User: How can an antibody grip a surface where acidic side chains sit beside hydrophobic ones and exposed backbone? The target is ribonuclease P protein component 1 from a Euryarchaeota archaeon: MSDIINLPWLSHEISITDSSDPGLIGISGKVINETRRTIEVRTRSSEIIIPKDIVTFTINSEREIVGSSVTQRPEDRIGRRYH

The starting Fv is: VH: EVQLQESGPGLVKPSQSLSLTCTVTGYSITEPGTWNWLRQLPGNKLEWMGYIRYSGRTRYNPSLKRRISITRDTSKNQFFLQLNSVTTEDTATYYCARFNYGREDRDDYWGQGTSVTVSS VL: DIQMTQTTSSLSASLGDRVTISCRASQDIRNRLNWYQQKPDGTVKLLIYYTNNLQSGVPSRFSGSGSGTDYSLTISNLDQDDIATYFCQQFLTFPLTFGGGTKLEIK

This is the structural model for those sequences.
């Protein structure tokens, strides 16, 4: 079973669908790095670091991910059981 | 071209609920974006009321507490405002709007506004 | 909540003039500031986003500037079509908040 939440996100498209920071809503681009608490995104004009815990987003236009639920390192997230 | 149009009763009695419809053409409300309600109170006071996201989740202005509900019907490409327990202070012109706040792309569309008076 | 203040509620100017409309935020909003135009018939358009970016279809005689708490909209070569009320709006945090508006009249 290949849920996007358990797959690598590096080099895939991300889209921010909601945030407590209004300026992040609608940002999209390629994931160029991921840490425990952040996702780094290359947009058309810049590279930005987005805190996971204040956003809801999609990877490759798949289901929405609540960023506060995925505050793990990538290697831990991929093996983690989510409900 | 994307168009938004507000509709609903222009007169509502105090203590009743205000219900408005935003009909969207030229863009699906299930595509990315936030679908907002705003109002302009007397004295040019513009107030953001809240939104429903294309996924169906909502965010509300705390000033409206639990009086507000924003819902949608995707089959009709419409979203709705319900404001409960209205008073004369809710007399305003109501707008629906699509916002996308991303720094590189701005798709900002407003309806023409609809006047609502709260009066006995 | 972040309060947005436009101390000038009404401004009168002549065709061809250059006018500046001011907006002050109650705290640093780090350039998260939009300008909207409301025509007399009530229709609203975005003019400037993120302090100084011109929205598509907006004449280049509109421009925005500012930082921190102080922001401005400048309209050059005033045209009859510019009769409107102009609102600033912050998007640093929710709830989104607007200034009280500045009504521009052509004398």
């Amino acid at each position: 079973m290949s849920d996007i939440i358990n797959l690598p996100w590096l080099s895939h498209e991300i889209s921010i669908t909601d945030s407590s920071d209004p300026g992040l809503i609608g940002i999209s681009g390629k994931v160029i790095n991921e840490t425990r608490r952040t996702i780094e995104v290359r947009t058309r004009s810049s590279e930005i670091i987005i805190p996971k815990d204040i956003v809801t987003f999609t990877i490759n236009s798949e289901r929405e991910i609540v960023g506060s639920s995925v505050t793990q390192r990538p290697e831990d997230r991929i093996g983690r059981r989510y409900h | 071209e994307v168009q938004l149009q507000e509709s609903g009763p222009g007169l509502v009695k105090p203590s009743q609920s205000l219900s408005l419809t935003c009909t969207v053409t030229g863009y699906s409300i299930t595509e990315p974006g936030t679908w907002n309600w705003l109002r302009q109170l007397p004295g040019n006071k513009l107030e953001w009321m809240g939104y429903i996201r294309y996924s169906g989740r909502t965010r509300y202005n705390p000033s409206l507490k639990r009086r507000i509900s924003i819902t949608r019907d995707t089959s009709k490409n419409q979203f709705f405002l319900q404001l409960n327990s209205v008073t004369t202070e809710d007399t305003a012109t109501y707008y629906c709007a699509r916002f996308n706040y991303g720094r590189e792309d701005r798709d900002d569309y407003w309806g023409q506004g609809t006047s609502v008076t709260v009066s006995s | 909540d972040i309060q947005m203040t436009q101390t000038t509620s009404s401004l009168s100017a002549s065709l061809g003039d250059r006018v500046t409309i001011s907006c002050r935020a109650s705290q640093d909003i780090r350039n998260r500031l939009n300008w909207y135009q409301q025509k007399p018939d009530g229709t609203v358009k975005l003019l400037i986003y993120y302090t100084n970016n011109l929205q598509s279809g907006v004449p280049s005689r509109f421009s925005g500037s500012g930082s921190g708490t102080d922001y401005s909209l400048t309209i050059s070569n005033l045209d009859q079509d510019d009769i409107a009320t102009y609102f600033c709006q912050q998007f640093l945090t929710f709830p989104l908040t607007f200034g009280g508006g500045t009504k521009l009249e052509i004398k």

Advisor: It must cover the nonpolar groups while replacing the water it strips from polar ones. None of these binders has been made or assayed; structures and outcomes alike are computed. Numbering runs sequentially along each chain, and residues without VH or VL belong to the target.

User: VH Tyr101 and VL Phe94 pack on Pro22 and Ile25, and VL Leu92 grazes Pro22. Is this binder improved by VH Y101W + VL L92P + VL F94Y?

Advisor: It appears not; predicted binding worsens sharply. No reliable pose emerges, so contacts cannot explain why.

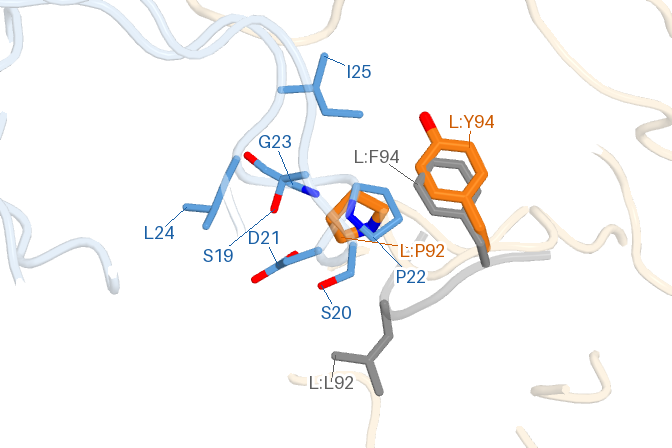
VL F94Y and VL L92P near Pro22 and Ile25, overlaid on the parent's pose, with old side chains gray, new ones orange and target residues blue. Throughout, dashed lines are the polar contacts of just the one model drawn; the text follows the consensus of the predictions, so the two can differ.

User: VL Phe91 rests on Gly23, and VL Phe94 and VL Leu96 on Pro22. Would VL F91W + VL F94Y + VL L96F tighten or loosen the grip?

Advisor: Loosen it greatly, by prediction. The pose is again uncertain; the larger side chains may crowd this loop.

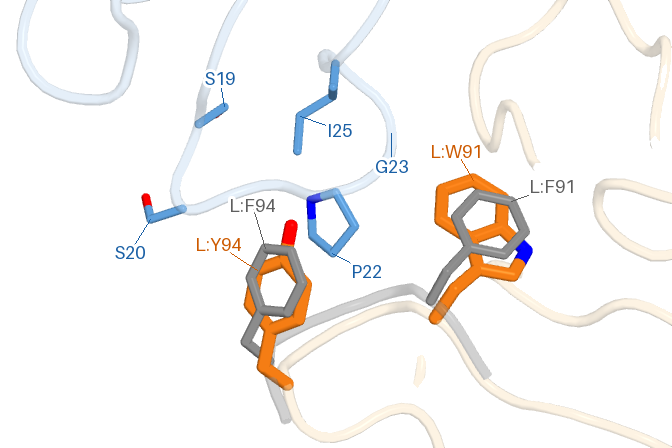
VL F94Y and VL F91W near Pro22, Gly23 and Ile25.

User: VH Asp105 forms a salt bridge with Arg44. With the other positions again around Pro22, does VH Y101W + VH D105G + VL L92I + VL F94Y improve binding, or is it a liability?

Advisor: It's a predicted liability. VL Tyr94 keeps its packing and VL Ile92 stays peripheral, but the bridge disappears and VH Trp101 only brushes the target. Losing the old tyrosine's packing and backbone hydrogen bond to Ile25 may contribute.

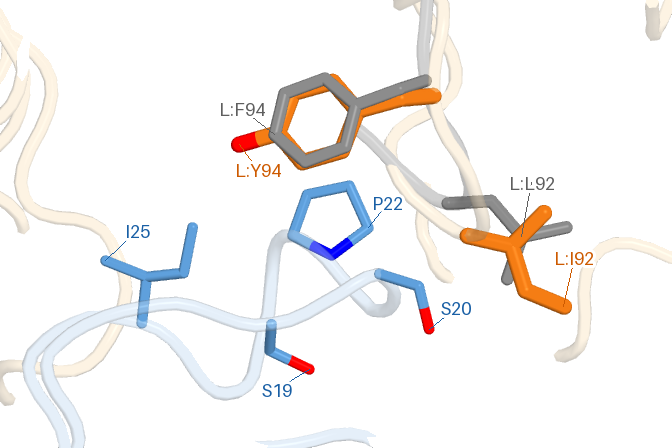
VL F94Y and VL L92I near Ser20, Pro22 and Ile25.

User: VH Arg53 forms salt bridges with Asp18 and Glu64, while VH Arg57 skims Glu64. Is the binder improved by VH R53T + VH R57H?

Advisor: It appears so, by a large predicted margin, and this becomes the parent sequence. Both new residues pack on Asp18, VH His57 hydrogen-bonds to Glu64, and VH Tyr54 to the Ile16 backbone. Shorter side chains may let the loop settle closer, outweighing the lost salt bridges, including the one to Arg44.

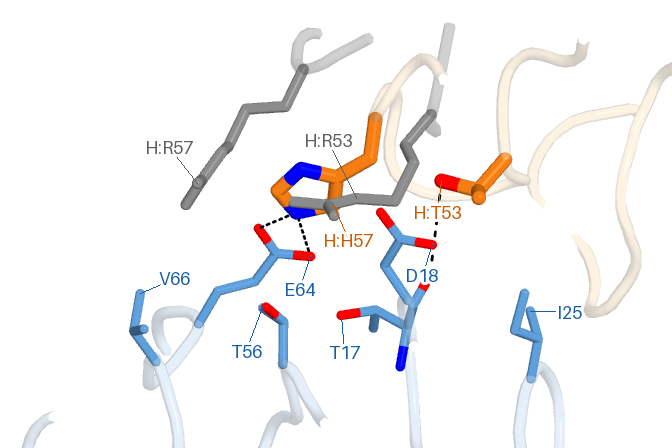
VH R53T and VH R57H near Thr17, Asp18 and Glu64.

User: VH Thr34 and VH Tyr51 pack on Ile25, the tyrosine also hydrogen-bonding to Asp18; VL Phe91 grazes Gly23. Would VH T34A + VH Y51L + VL F91W tighten or loosen the grip?

Advisor: Loosen it considerably, the prediction says, leaving no dependable pose. Leucine lacks the hydroxyl for Asp18, which could matter.

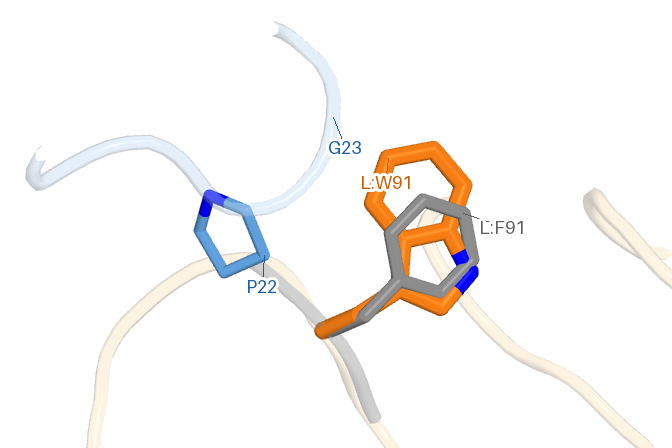
VL F91W near Pro22 and Gly23, overlaid on the parent's pose.

User: VH Tyr51 bonds to Asp18, VH His57 to Glu64, and VH Glu104 to Thr43, Ser45 and the nearby backbone. Does VH Y51H + VH H57Y + VH E104Q help, or is it a liability?

Advisor: It's a severe predicted liability. VH Tyr57 keeps the Glu64 bond, but VH His51 loses Asp18 and VH Gln104 leaves its loop. Histidine is probably too short, and a neutral amide accepts hydrogen bonds less strongly than a carboxylate.

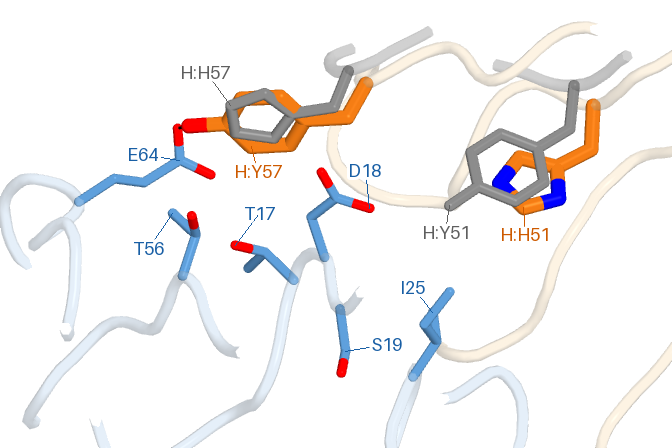
VH H57Y and VH Y51H near Asp18, Ile25 and Glu64.

User: VH Ser55 bonds to Glu64, VH Arg59 pairs with Asp18, VH Tyr101 covers Pro22, and VH Gly102 brushes Ile25. Is the binder improved by VH S55N + VH R59Y + VH Y101S + VH G102V?

Advisor: It appears not; modelled binding falls steeply, without a trustworthy pose. Removing both the charge facing Asp18 and the ring on Pro22 is a plausible cause.

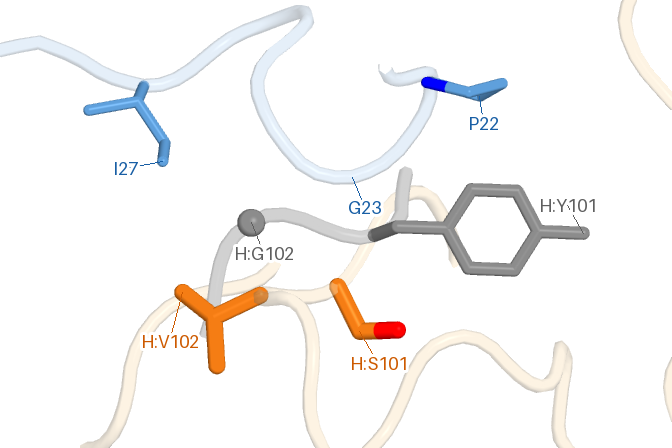
VH G102V and VH Y101S near Pro22, Gly23 and Ile27.

User: VH Pro32 grazes Gly26, VH Ser55 contacts Thr17 and Glu64, and VL Phe91 skims Pro22 and Gly23. Would VH P32A + VH S55T + VL F91G tighten or loosen the grip?

Advisor: Neither, likely; predicted binding is about level, so the parent sequence stays. VH Thr55 preserves the hydrogen bond to Glu64, and the other two positions apparently had little contact to lose.

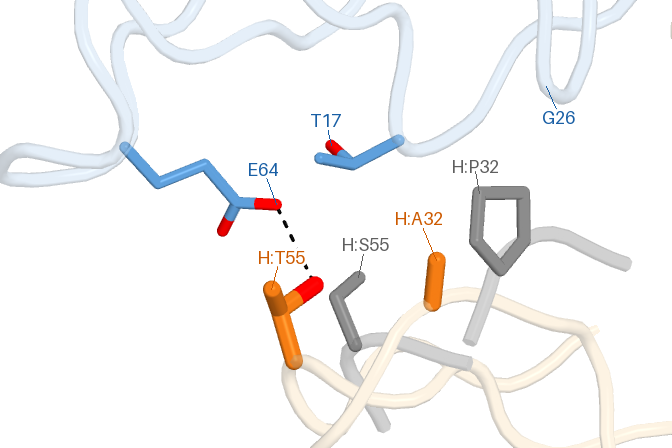
VH S55T and VH P32A near Thr17, Gly26 and Glu64.

User: VH Ser55 bonds to Glu64, and VL Leu96 packs on Pro22. Does VH S55R + VL L96W improve binding, or is it a liability?

Advisor: It's a major liability in the prediction. VH Arg55 gains a salt bridge to Glu64 and VL Trp96 still meets Pro22, yet VL Phe94 loses Ile25. The added bulk may disturb the fit.

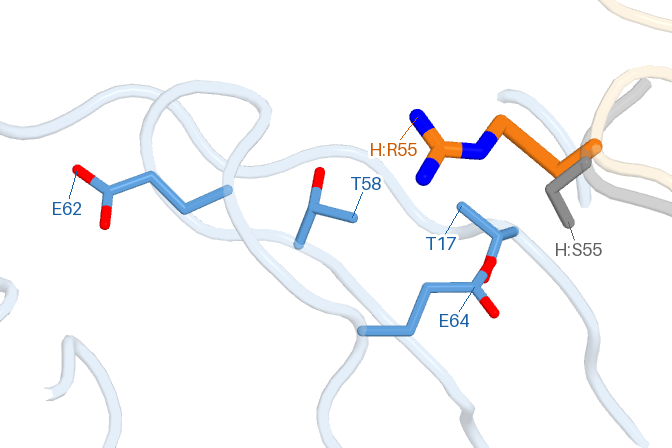
VH S55R near Thr17, Glu62 and Glu64.

User: VH Ser55 touches Thr17 and Glu64, VH Tyr101 covers Pro22, VH Gly102 brushes Ile25 and Ile27, and VL Gln55 has no steady contact. Is the binder improved by VH S55G + VH Y101F + VH G102N + VL Q55H?

Advisor: It appears so; predicted binding improves, making this the parent sequence. VH Asn102 hydrogen-bonds to the Ile25 backbone and packs on Ile27, VH Phe101 keeps Pro22, and VH Tyr54 gains a bond to Ser15. These gains may outweigh the Glu64 bond that VH Gly55 gives up.

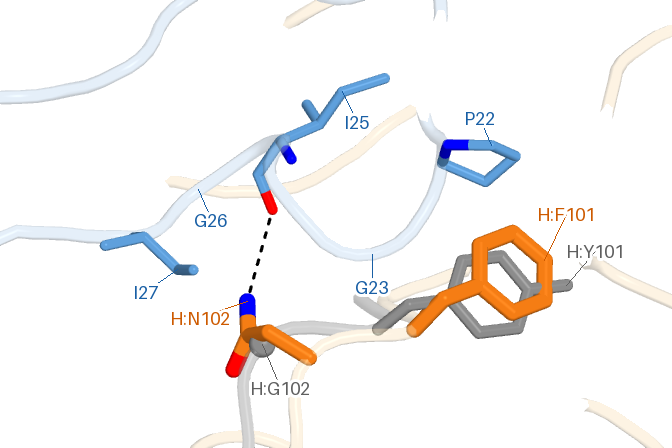
VH G102N and VH Y101F near Pro22, Ile25 and Ile27.

User: VH Arg59 holds Asp18 and the Ser19 backbone, VL Phe94 covers Ser20, Pro22 and Ile25, and VH Gly55 and VL Thr93 touch only lightly. Would VH G55R + VH R59K + VL T93N + VL F94L tighten or loosen the grip?

Advisor: Loosen it, as modelled. VH Arg55 packs on Thr17 and Glu64, but VH Lys59 keeps only the salt bridge and VL Leu94 only Pro22. The broader guanidinium and ring probably span partners that their replacements cannot.

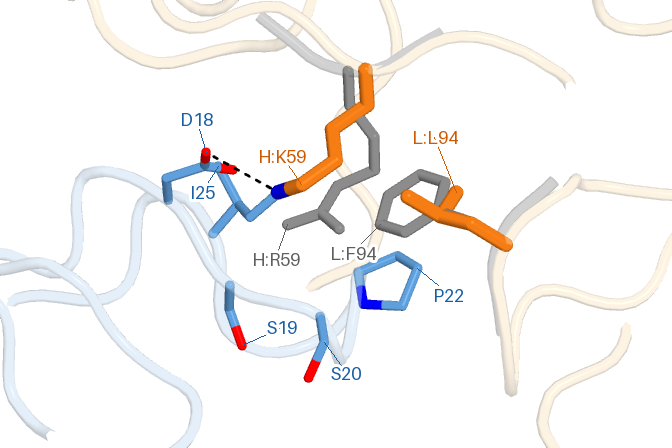
VL F94L and VH R59K near Asp18, Ser19, Pro22 and Ile25.

User: VH Pro32 grazes Gly26, and VL Leu92 and VL Leu96 graze Pro22. Does VH P32G + VL L92P + VL L96M help, or is it a liability?

Advisor: It's a large predicted liability. The swapped residues lose little contact, but VL Phe94 slips off Ile25. Proline may distort that loop.

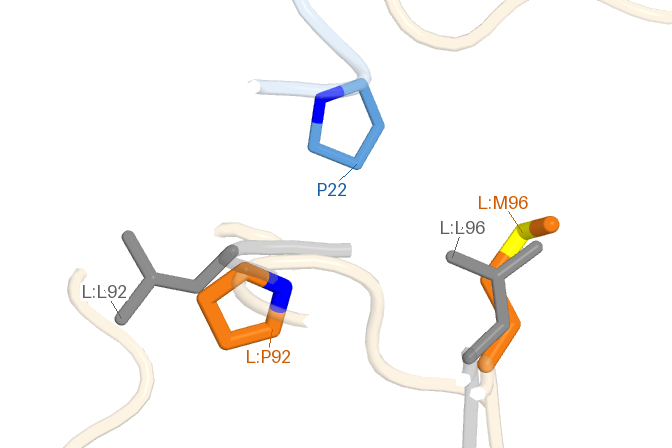
VL L92P and VL L96M near Pro22.

User: VH Tyr51 holds Asp18 and Ile25, VH Gly55 skims Thr17 and Glu64, and VH Phe101 covers Pro22. Is the binder improved by VH Y51L + VH G55N + VH F101V?

Advisor: It appears not; computed binding worsens. VH Asn55 bonds to Glu64 and VH Val101 retains Pro22, but VH Leu51 loses both partners and VH Tyr54 loses Ser15. Leucine seems to lack the necessary reach and polarity.

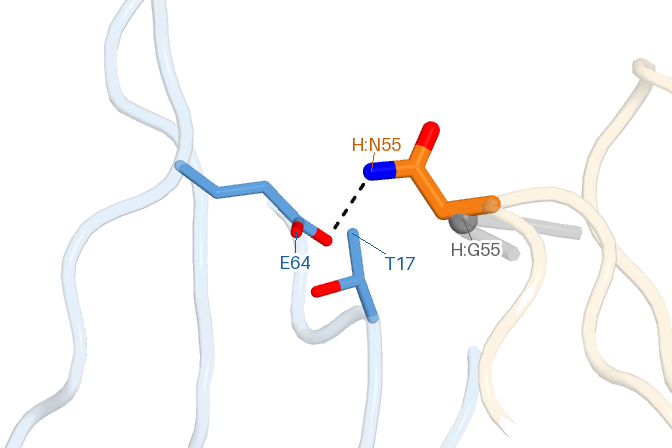
VH G55N near Thr17 and Glu64.

User: VH Asn102 bonds to the Ile25 backbone and packs on Ile27, while VL Phe91 brushes Pro22. Would VH N102L + VL F91L tighten or loosen the grip?

Advisor: Loosen it greatly, by prediction. VH Leu102 packs on Gly26 instead, VH Glu104 loses Thr43, and VL Leu91 remains marginal. A nonpolar side chain may suit this exposed backbone poorly.

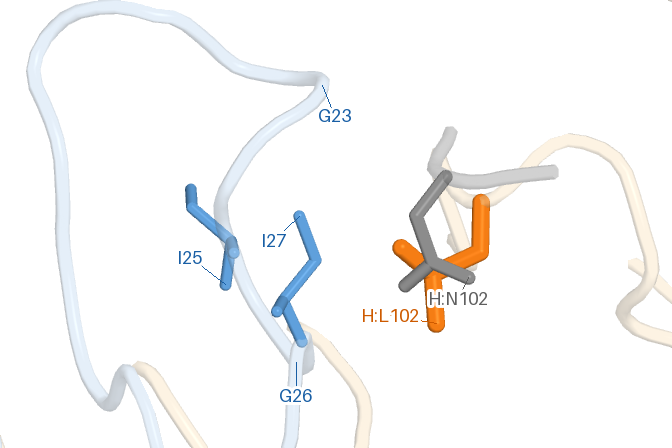
VH N102L near Ile25, Gly26 and Ile27.

User: VH Glu31 and VH Asp108 have no steady contacts, and VL Phe94 covers Ser20, Pro22 and Ile25. Does VH E31D + VH D108A + VL F94W improve binding, or is it a liability?

Advisor: It improves predicted binding and is carried forward. VL Trp94 keeps the packing and hydrogen-bonds to the Ser19 backbone, presumably through its indole NH. That is the likeliest reason, though the VH swaps could act indirectly.

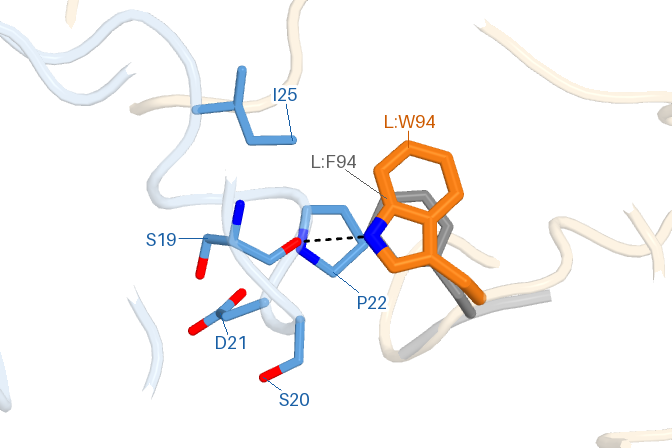
VL F94W near Ser19, Ser20, Pro22 and Ile25.

User: Which design is best overall, and what does this target want?

Advisor: That last design, predicted to bind far better than the start: VH: EVQLQESGPGLVKPSQSLSLTCTVTGYSITDPGTWNWLRQLPGNKLEWMGYITYGGHTRYNPSLKRRISITRDTSKNQFFLQLNSVTTEDTATYYCARFNFNREDRDAYWGQGTSVTVSS VL: DIQMTQTTSSLSASLGDRVTISCRASQDIRNRLNWYQQKPDGTVKLLIYYTNNLHSGVPSRFSGSGSGTDYSLTISNLDQDDIATYFCQQFLTWPLTFGGGTKLEIK

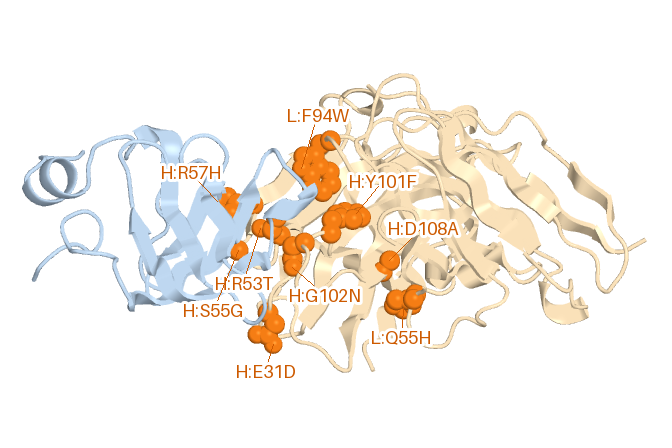
The final complex, target pale blue and binder pale orange, with side chains that differ from the start as orange spheres.

No swap is made alone, so individual credit is inferred. Around Thr17, Asp18 and Glu64, the predictions favor VH Tyr51 and VH Arg59 holding Asp18, compact VH Thr53 and VH His57, and something small at VH 55. Over Pro22 and Ile25 they favor VH Phe101 and VL Trp94. VH Tyr54 and VH Asn102 satisfy exposed backbone, while the VH Glu104 carboxylate engages Thr43 and Ser45.

They argue against replacing VH Tyr51, putting proline at VL 92, enlarging VL 91 or VL 96, or adding arginine merely because an acid is nearby. Close fit and well-placed hydrogen bonds appear to matter more than extra salt bridges.